Refining a minibinder against bacterial gluconokinase, trial by trial

Target, a bacterial gluconokinase (possibly a single domain of it): MGSRLVLMGVTGSGKTTLGQALQREAGWAFVDADDLHPEANRRKMAAGEPLTDADRIPWLHAVARQLAQWRGDGVTGSIACSALKRSYRDLLRREGGPFGLVYLHATPALSQSRVAHRQDHFMPASLVESQFAALEEPTADEHALVLEADAPLDNSVAAILTAKWRVDG
Starting binder, a 75-residue minibinder: DEFYYEFDPEAALDALRMAERRYRETGDPERFMRFFDVVYRLARQSDPDDPDVARLLRILRARYGELLRAWLARQ

Here is the predicted structure of the unmutated complex.
């Protein structure tokens, strides 16, 4: 029985980098949830427009389907998904099944700095601000593994790979 | 249903073996030593009466003791 993780955090927190490192180091499946957006959402993001909750619903269902498929196939993998609101994470658990939650904690300054240094200048500071405004950090009952986004990548990988991920219920 | 994590000494040893293999392939000890430091810290924070934790700590000291001492001295 494999383990499924959601790597959560704002833009610039390093979700994709961490998921790719887990794939390289341990052979885990990896999906970047941004690849699962419908085309309408992709156009909004490219234009610097924030997505609404309504925009996110079909995207969240696609992420949940991926989690459910991995569960059915016994696949160990991680999905890089911002998953900023509790209700989004609840939808993913309800429809995709249980997963371990990893929260990459970033300050607004770190996130803004990383976004500003990207070669793609489509990610303006206003998108960073909107993500922090939407962010509902995991509460204790979500049992998130909290990692600092500015921690060395190898430390974050080690923390994940040395853990056993369980469902308690 | 709740989903949570806990430190797993067997997973930690497997991860260290993986990191050691990559060190041998790349020649870069810094990555391995960071991995080792995390494993050692987590093992020390775990239940000292857990026999799997005790076994892991014995293996770490026996196999990697000189490397750990050198790494901590540089901190």
């Amino acid at each position: 029985m494999g383990s499924r993780l959601v790597l959560m955090g704002v833009t610039g927190s390093g979700k994709t980098t961490l998921g790719q490192a887990l794939q390289r180091e341990a052979g885990w499946a990896f999906v970047d949830a941004d690849d699962l957006h419908p085309e309408a959402n992709r156009r909004k993001m490219a234009a610097g427009e924030p997505l609404t909750d309504a925009d996110r619903i079909p995207w969240l269902h696609a992420v949940a389907r991926q989690l459910a498929q991995w569960r059915g196939d016994g696949v160990t993998g991680s999905i890089a998904c911002s998953a900023l609101k509790r209700s989004y994470r609840d939808l993913l658990r309800r429809e995709g099944g249980p997963f371990g939650l990893v929260y990459l904690h970033a300050t607004p300054a770190l996130s803004q700095s990383r976004v500003a240094h990207r070669q793609d200048h489509f990610m303006p500071a206003s998108l960073v601000e909107s993500q922090f405004a939407a962010l509902e950090e995991p509460t204790a009952d979500e049992h998130a593994l909290v990692l600092e986004a500015d921690a060395p990548l190898d430390n974050s990988v080690a923390a994940i790979l040395t853990a056993k991920w369980r469902v308690d219920g | 249903d709740e989903f949570y994590y806990e430190f797993d000494p067997e997973a930690a040893l497997d991860a260290l073996r993986m990191a050691e293999r990559r060190y041998r392939e790349t020649g870069d000890p810094e990555r391995f030593m960071r991995f080792f430091d995390v494993v050692y810290r987590l093992a020390r924070q775990s239940d000292p009466d857990d026999p799997d934790v005790a076994r892991l700590l014995r293996i770490l000291r026996a196999r990697y003791g000189e490397l750990l001492r050198a790494w901590l001295a540089r901190q």

Gluconokinase transfers a phosphate group from ATP to gluconate. No laboratory measurements were used here: the structures and the effects on binding are all computational predictions.

The site on the target combined several kinds of surface. Its strand residues Ala163 to Arg166 offered an exposed edge, bordered by Leu145 and Gly100. Nearby helices supplied small and nonpolar residues (Ala26, Val157, Ala158, Leu161), as well as acidic Glu25 and Asp154. Arg86, Asp90, Arg93, Asp141 and Glu142 formed a region of mixed charge.

The starting binder laid its first strand, residues 4 to 7, along that edge, with backbone hydrogen bonds from Tyr4 to target Arg166 and from Glu6 to Lys164. Its first two helices covered the target's helical surface. Each trial below was compared with the incumbent, the best-ranked design up to that point.

The first trial combined p.Phe7Tyr + p.Arg31Tyr. The modelled interface deteriorated, and the starting design stayed the incumbent. Phe7, on the binder's strand, had packed against target Thr162, while Arg31, on helix 2, had formed salt bridges with Glu25 and Asp154. The variant gave no reliable contacts. Tyrosine cannot replace arginine's positive charge beside two acids, a plausible factor, though the two substitutions were not separated.

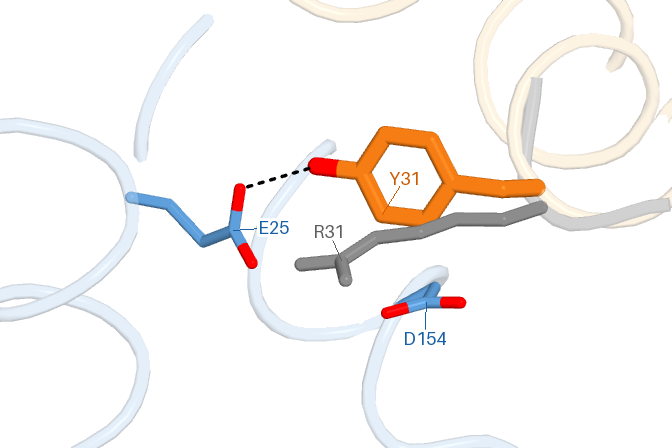
p.Arg31Tyr, with the old side chain in gray, the new one in orange and target residues Glu25 and Asp154 in blue. In every panel, a dashed line is a polar contact in that particular model; the discussion ignores those that don't recur across predictions.

The second trial combined p.Phe3Pro + p.Tyr4Asp + p.Arg31Ser. It ranked about level with the incumbent, which was kept. Phe3 had packed broadly, from target Pro98 to Val167; Pro3 only grazed His143 and Arg166. Asp4 kept the backbone hydrogen bond to Arg166 and the packing on His143, but Ser31 lost both salt bridges. Glu2 also let go of His143 and Asp168, while Ala15 gained Leu161 and Val39 gained Thr162. These new helix contacts may have offset the losses.

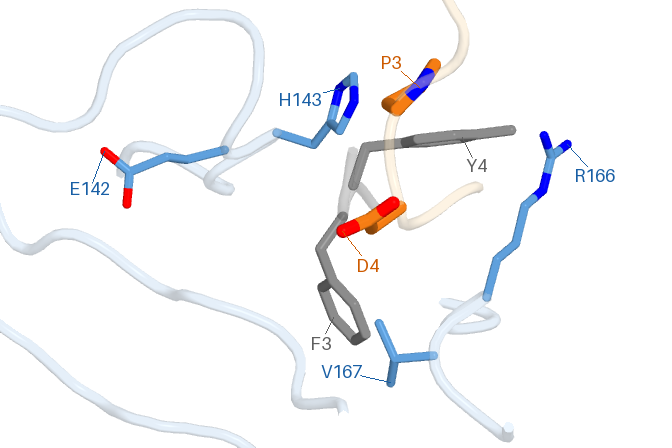
p.Phe3Pro and p.Tyr4Asp near target residues Glu142, His143, Arg166 and Val167, with the old binder laid onto the new pose.

The third trial made one substitution, p.Ala12Leu. It was predicted to impair binding, so the incumbent stood. Ala12, on helix 1, had packed on target Thr162, and the larger side chain yielded no dependable placement. Leucine may simply have been too bulky for this close approach.

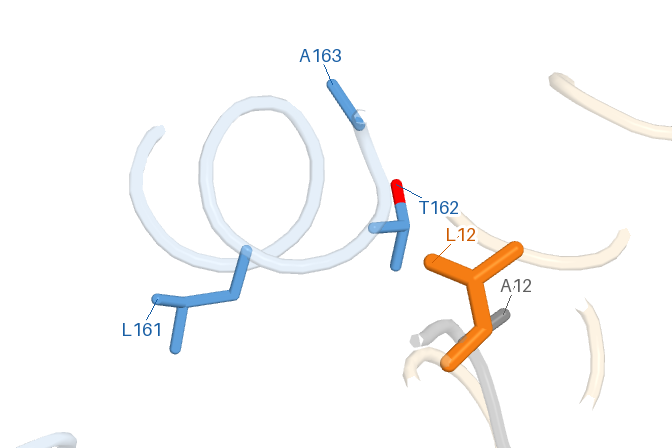
p.Ala12Leu near target residues Leu161, Thr162 and Ala163, with the variant laid onto the earlier design's pose.

The fourth trial altered three neighbours on the binder's strand: p.Tyr5Phe + p.Glu6Lys + p.Phe7Arg. The variant ranked lower and was dropped. Tyr5 had packed on target Leu145 and Trp165, Glu6 had formed a salt bridge with Arg166, and Phe7 had covered Thr162. The new contacts could not be read with confidence. Lysine would place a positive charge near positive Arg166, a likely contributor, but no single change can be blamed.

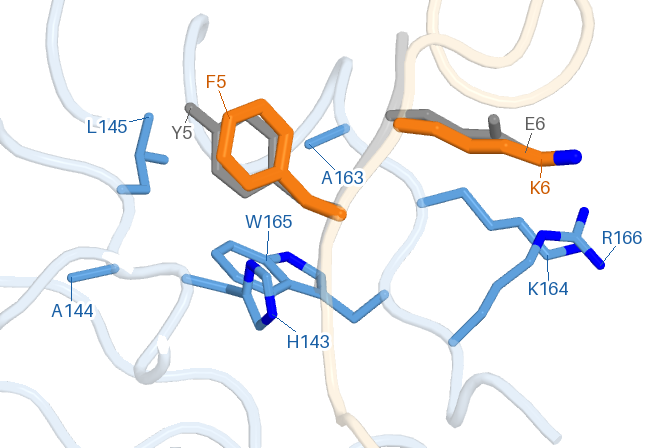
p.Tyr5Phe and p.Glu6Lys near target residues Leu145, Lys164, Trp165 and Arg166.

The fifth trial paired p.Tyr5Phe + p.Arg34Tyr. A predicted loss followed, leaving the incumbent in place. Tyr5 again had Leu145 and Trp165 of the target as partners, whereas Arg34, on helix 2, had only slight contact with Pro152 and Asn155. The model gave no trustworthy pose, and the earlier contacts do not explain the result or show which substitution mattered.

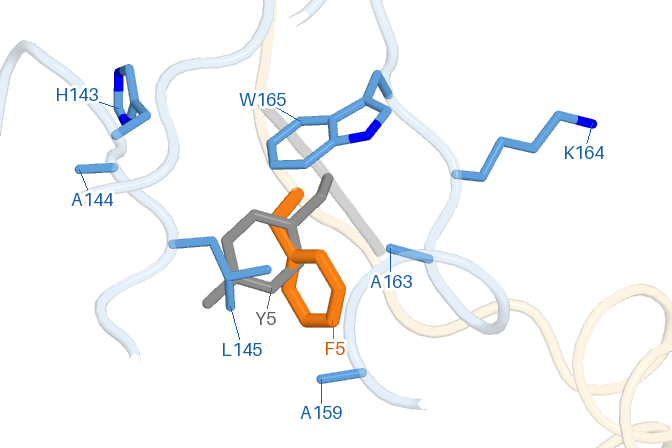
p.Tyr5Phe near target residues Ala144, Leu145, Ala163 and Trp165.

The sixth trial combined p.Tyr4Asn + p.Asp8Gln + p.Phe35Ser. The modelled interface deteriorated, and the starting design remained the incumbent. Tyr4 had packed on target His143 and Asp168; Asp8 had made a backbone hydrogen bond with Thr162 and packed on Lys164; Phe35, on helix 2, had covered Val157 and Ala158. No firm contacts replaced them. Short, polar serine offers little nonpolar surface for Val157 and Ala158, which may have contributed.

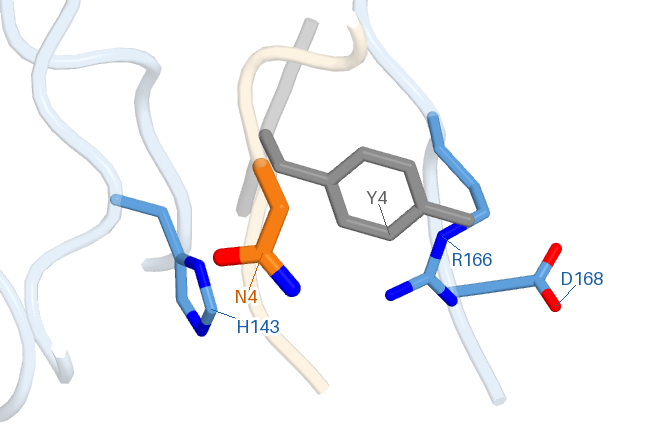
p.Tyr4Asn near target residues His143, Arg166 and Asp168.

The seventh trial made p.Val38Ala alone. It brought a large predicted gain and became the incumbent. On helix 2, Val38 had packed on target Asn155 and Ala158; Ala38 kept only Asn155. Elsewhere, however, Leu42 gained Ala158, Val39 gained Thr162 and Tyr4 gained a further hydrogen bond to Arg166, while Arg31 no longer packed on Asp154. The smaller side chain may have let its neighbours settle better against the target.

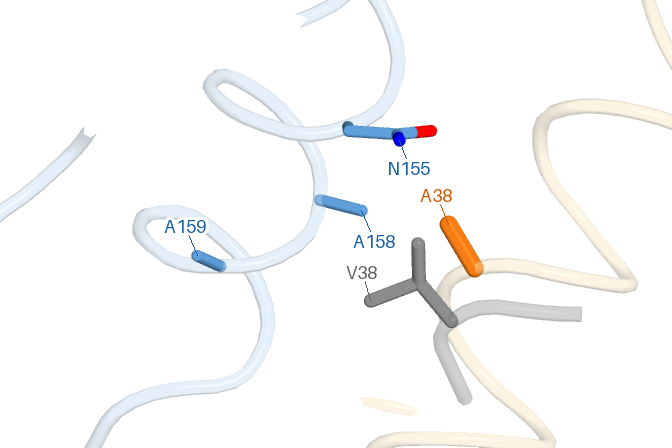
p.Val38Ala near target residues Asn155, Ala158 and Ala159.

The eighth trial added p.Phe3Pro + p.Phe35Arg + p.Val39Ile to that design. The variant ranked higher and replaced it as the incumbent. Pro3 now packed on target Pro98, Phe99, Trp165 and Val167. Arg35 formed salt bridges with Glu25 and Asp154 while still touching Val157, and Ile39 stayed on Thr162. Glu2 gained a salt bridge with Arg93, and Tyr5 reached Ala144, though Tyr4 lost its extra hydrogen bond. Arginine's positive charge suits the two acids, but the gain belongs to the three substitutions together.

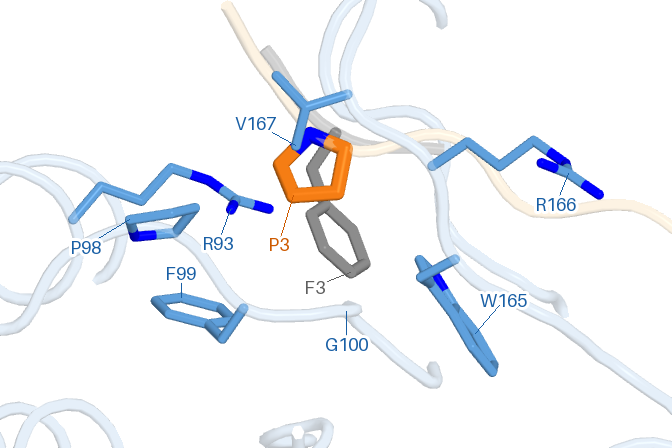
p.Phe3Pro near target residues Pro98, Phe99, Trp165 and Val167.

The ninth trial tested p.Ala11Leu. It was predicted to improve binding, and the variant became the incumbent. On helix 1, Ala11 had packed on target Thr162; Leu11 covered both Thr162 and Lys164. Some contacts were given up, including Arg22's packing on Glu25 and Ile39's on Thr162. The added nonpolar surface probably outweighed them.

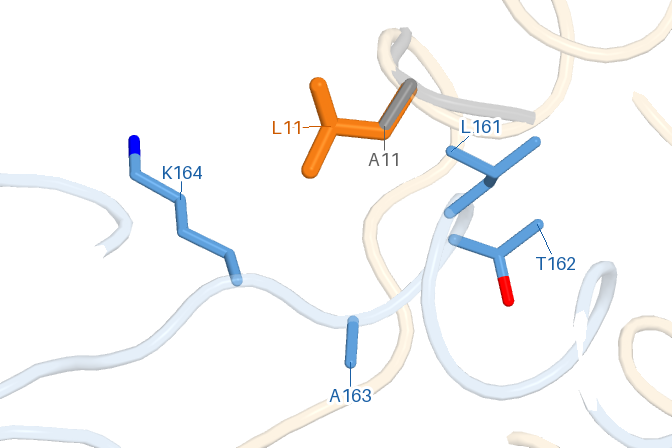
p.Ala11Leu near target residues Thr162 and Lys164.

The tenth trial joined p.Asp1Tyr + p.Leu11Ile. A large predicted loss resulted, and the Leu11 design stayed the incumbent. Tyr1 packed on target His143, where Asp1 had scarcely met Val167, and Ile11 kept both of Leu11's partners. Yet Glu2 lost its salt bridge with Arg93. That lost charge pairing may have contributed, but the effects of the two substitutions cannot be told apart.

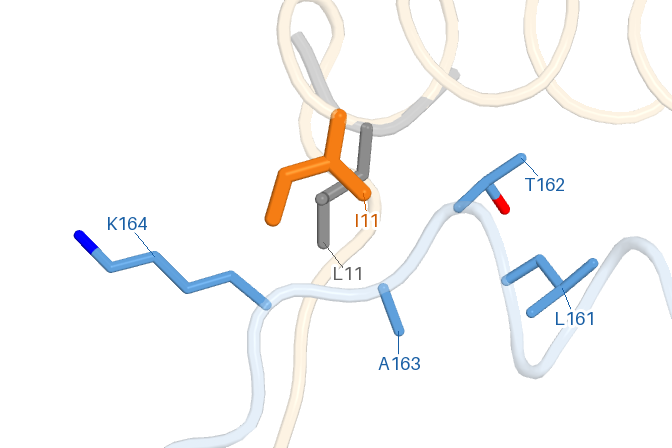
p.Leu11Ile near target residues Thr162 and Lys164.

The eleventh trial combined p.Glu2Arg + p.Leu68Arg. The modelled interface improved, and this variant became the incumbent. Glu2 had paired with target Arg93 while lying near like-charged Asp90. Arg2 reversed the pattern, forming salt bridges with Asp90 and Asp141 but sitting near Arg86 and Arg93. Position 68, on helix 3, had no steady target contact before or after. The acidic partners suit Arg2, though the contacts do not prove that it caused the gain.

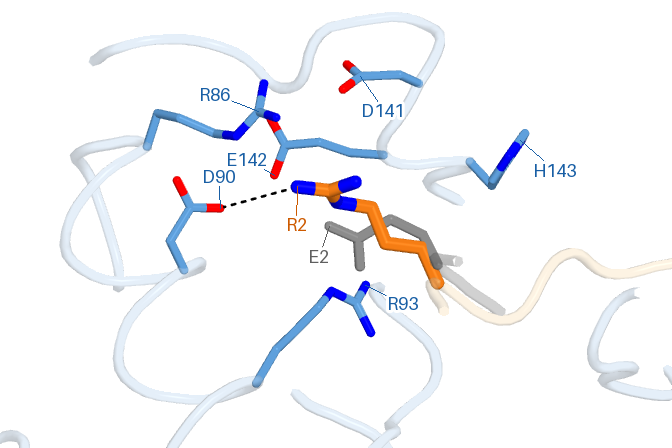
p.Glu2Arg near target residues Arg86, Asp90, Arg93, Asp141 and Glu142.

The twelfth trial made p.Leu11Met. It left the predicted ranking essentially unchanged, so the incumbent was retained. Met11 still packed on target Thr162 but lost Lys164, while Ile39 regained Thr162. Methionine is also long, flexible and nonpolar, which may explain why it served about as well.

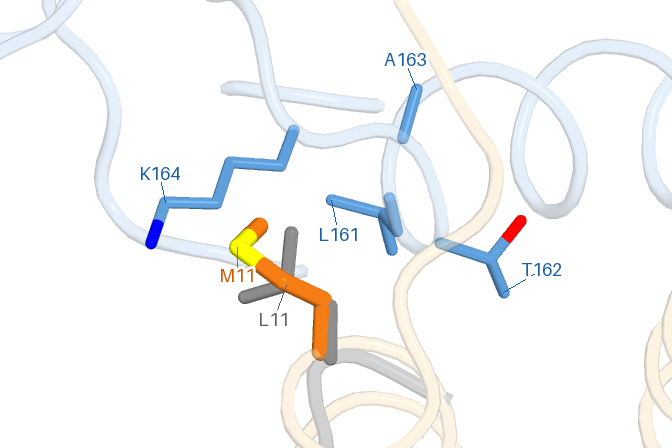
p.Leu11Met near target residues Thr162 and Lys164.

The thirteenth trial combined p.Arg2Val + p.Phe7Gly + p.Ala15Val. It ranked far lower, and the incumbent was kept. Arg2 had held salt bridges with target Asp90 and Asp141, Phe7 had packed on Thr162, and Ala15 had packed on Leu161. None of the replacements had a dependable pose. Valine cannot form salt bridges and glycine has no side chain to cover Thr162, so both may have hurt; their shares are unknown.

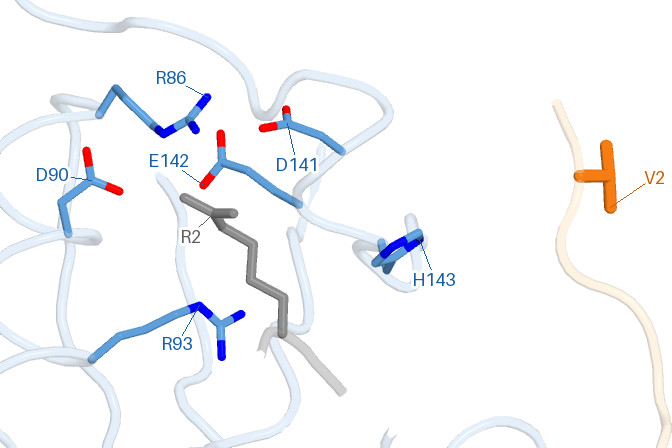
p.Arg2Val near target residues Asp90, Arg93, Asp141 and Glu142, with the variant laid onto the earlier design's pose.

The fourteenth trial tested p.Leu42Phe. No meaningful change was predicted, and the incumbent stayed. On helix 2, both side chains packed on target Ala158 and Ala159. The two small alanines seem able to accept either nonpolar shape.

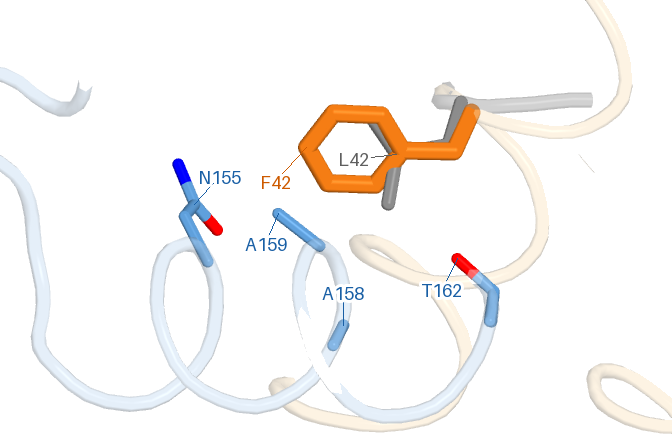
p.Leu42Phe near target residues Ala158 and Ala159.

The fifteenth trial restored the original residue with p.Arg2Glu. The variant ranked about equal to the incumbent, which was not replaced. Glu2 recovered its salt bridge with target Arg93, giving up those with Asp90 and Asp141. A site carrying both charges can plausibly pair with either sign. The result also leaves the eleventh trial's gain without a clear source.

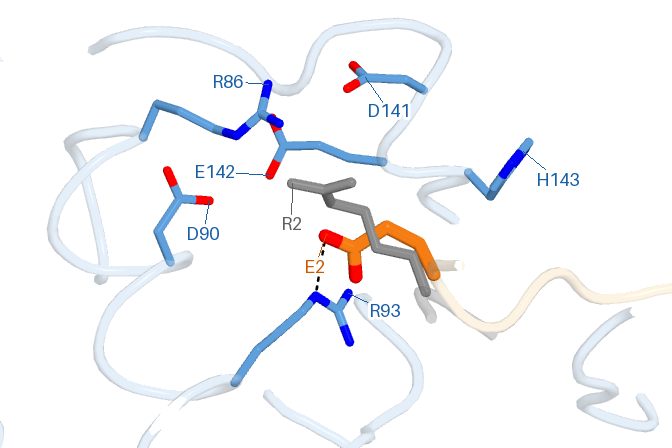
p.Arg2Glu near target residues Arg86, Asp90, Arg93 and Asp141.

The sixteenth trial made p.Leu11Val. It was predicted to impair binding, and the incumbent held. Val11 kept target Thr162 but lost Lys164, and Arg2 lost its salt bridge with Asp90. Arg22 gained a hydrogen bond to the backbone of target Arg24, and Ile39 regained Thr162. Valine's shorter side chain probably covered too little; since Met11 had also lost Lys164 without a clear penalty, that contact alone does not explain the loss.

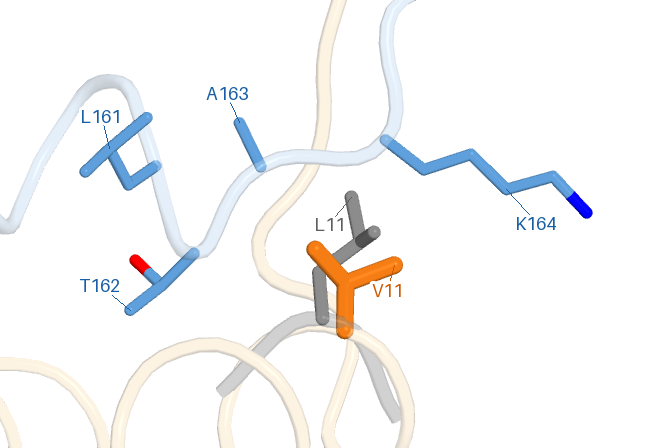
p.Leu11Val near target residues Thr162 and Lys164.

The seventeenth trial made p.Arg35Met. Predicted binding was much the same, so the incumbent remained. Met35 gave up the salt bridges with target Glu25 and Asp154 but kept the packing on Asp154, Val157 and Ala158. Arg22 gained a hydrogen bond to the backbone of Arg24. Nonpolar coverage may have compensated for the missing charge.

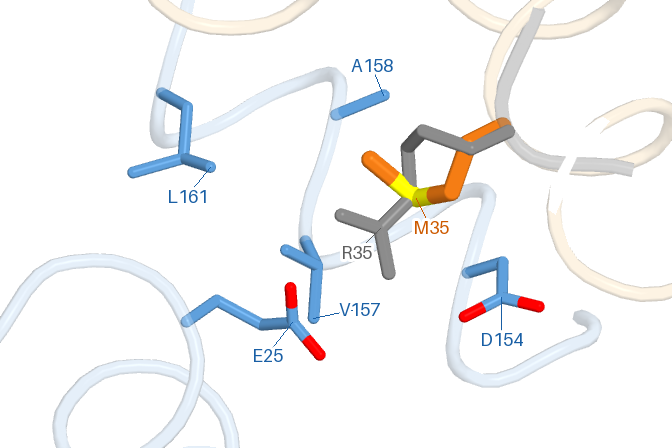
p.Arg35Met near target residues Glu25, Asp154, Val157 and Ala158.

The best-ranked design was therefore the one from the eleventh trial, carrying p.Glu2Arg + p.Phe3Pro + p.Ala11Leu + p.Phe35Arg + p.Val38Ala + p.Val39Ile + p.Leu68Arg. Its predicted gain over the starting binder was large.

Best-ranked binder: DRPYYEFDPELALDALRMAERRYRETGDPERFMRRFDAIYRLARQSDPDDPDVARLLRILRARYGELRRAWLARQ

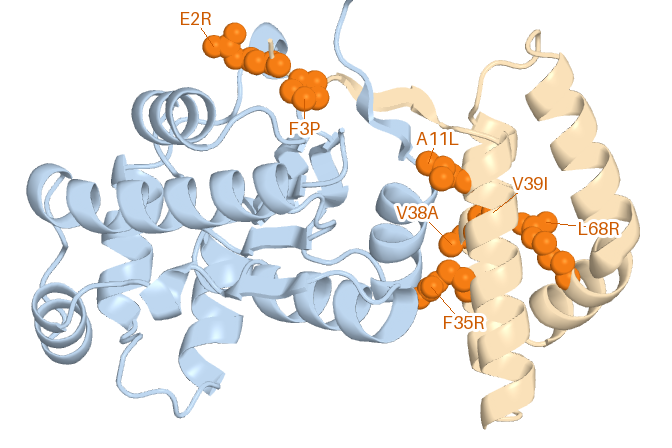
The whole final complex, with the target in pale blue, the binder in pale orange and the side chains that differ from the start as orange spheres.

For this target, the predictions favored a binder strand paired with the edge at Ala163 to Arg166, with Tyr5 on Leu145 and Trp165, Glu6 facing Arg166, and Phe7 on Thr162. Changes at these three positions appeared only in losing combinations, so keeping them is prudent rather than proven.

The clearest lessons came from single substitutions on the helices. Position 38 favored small alanine over valine, and position 12 favored alanine over leucine. Position 11 favored a long, unbranched or end-branched nonpolar side chain: leucine or methionine served, while valine was worse. Isoleucine there was tested only alongside another change. Position 42 accepted leucine or phenylalanine.

Position 2 accepted either charge amid the target's mixed charges; uncharged valine failed only in combination. At position 35, arginine and methionine ranked alike, so length and nonpolar contact seem to matter at least as much as charge, and short serine looks a poor choice, though it too was tested in company. Arginines at 22, 31 and 34 suit the acids Glu25 and Asp154, but the evidence at 31 is mixed. Proline at position 3 is compatible with the best design, though its own contribution was never isolated. Above all, the predictions advise against bulk where a helix sits close to the target, and against side chains too short to cover its nonpolar patches.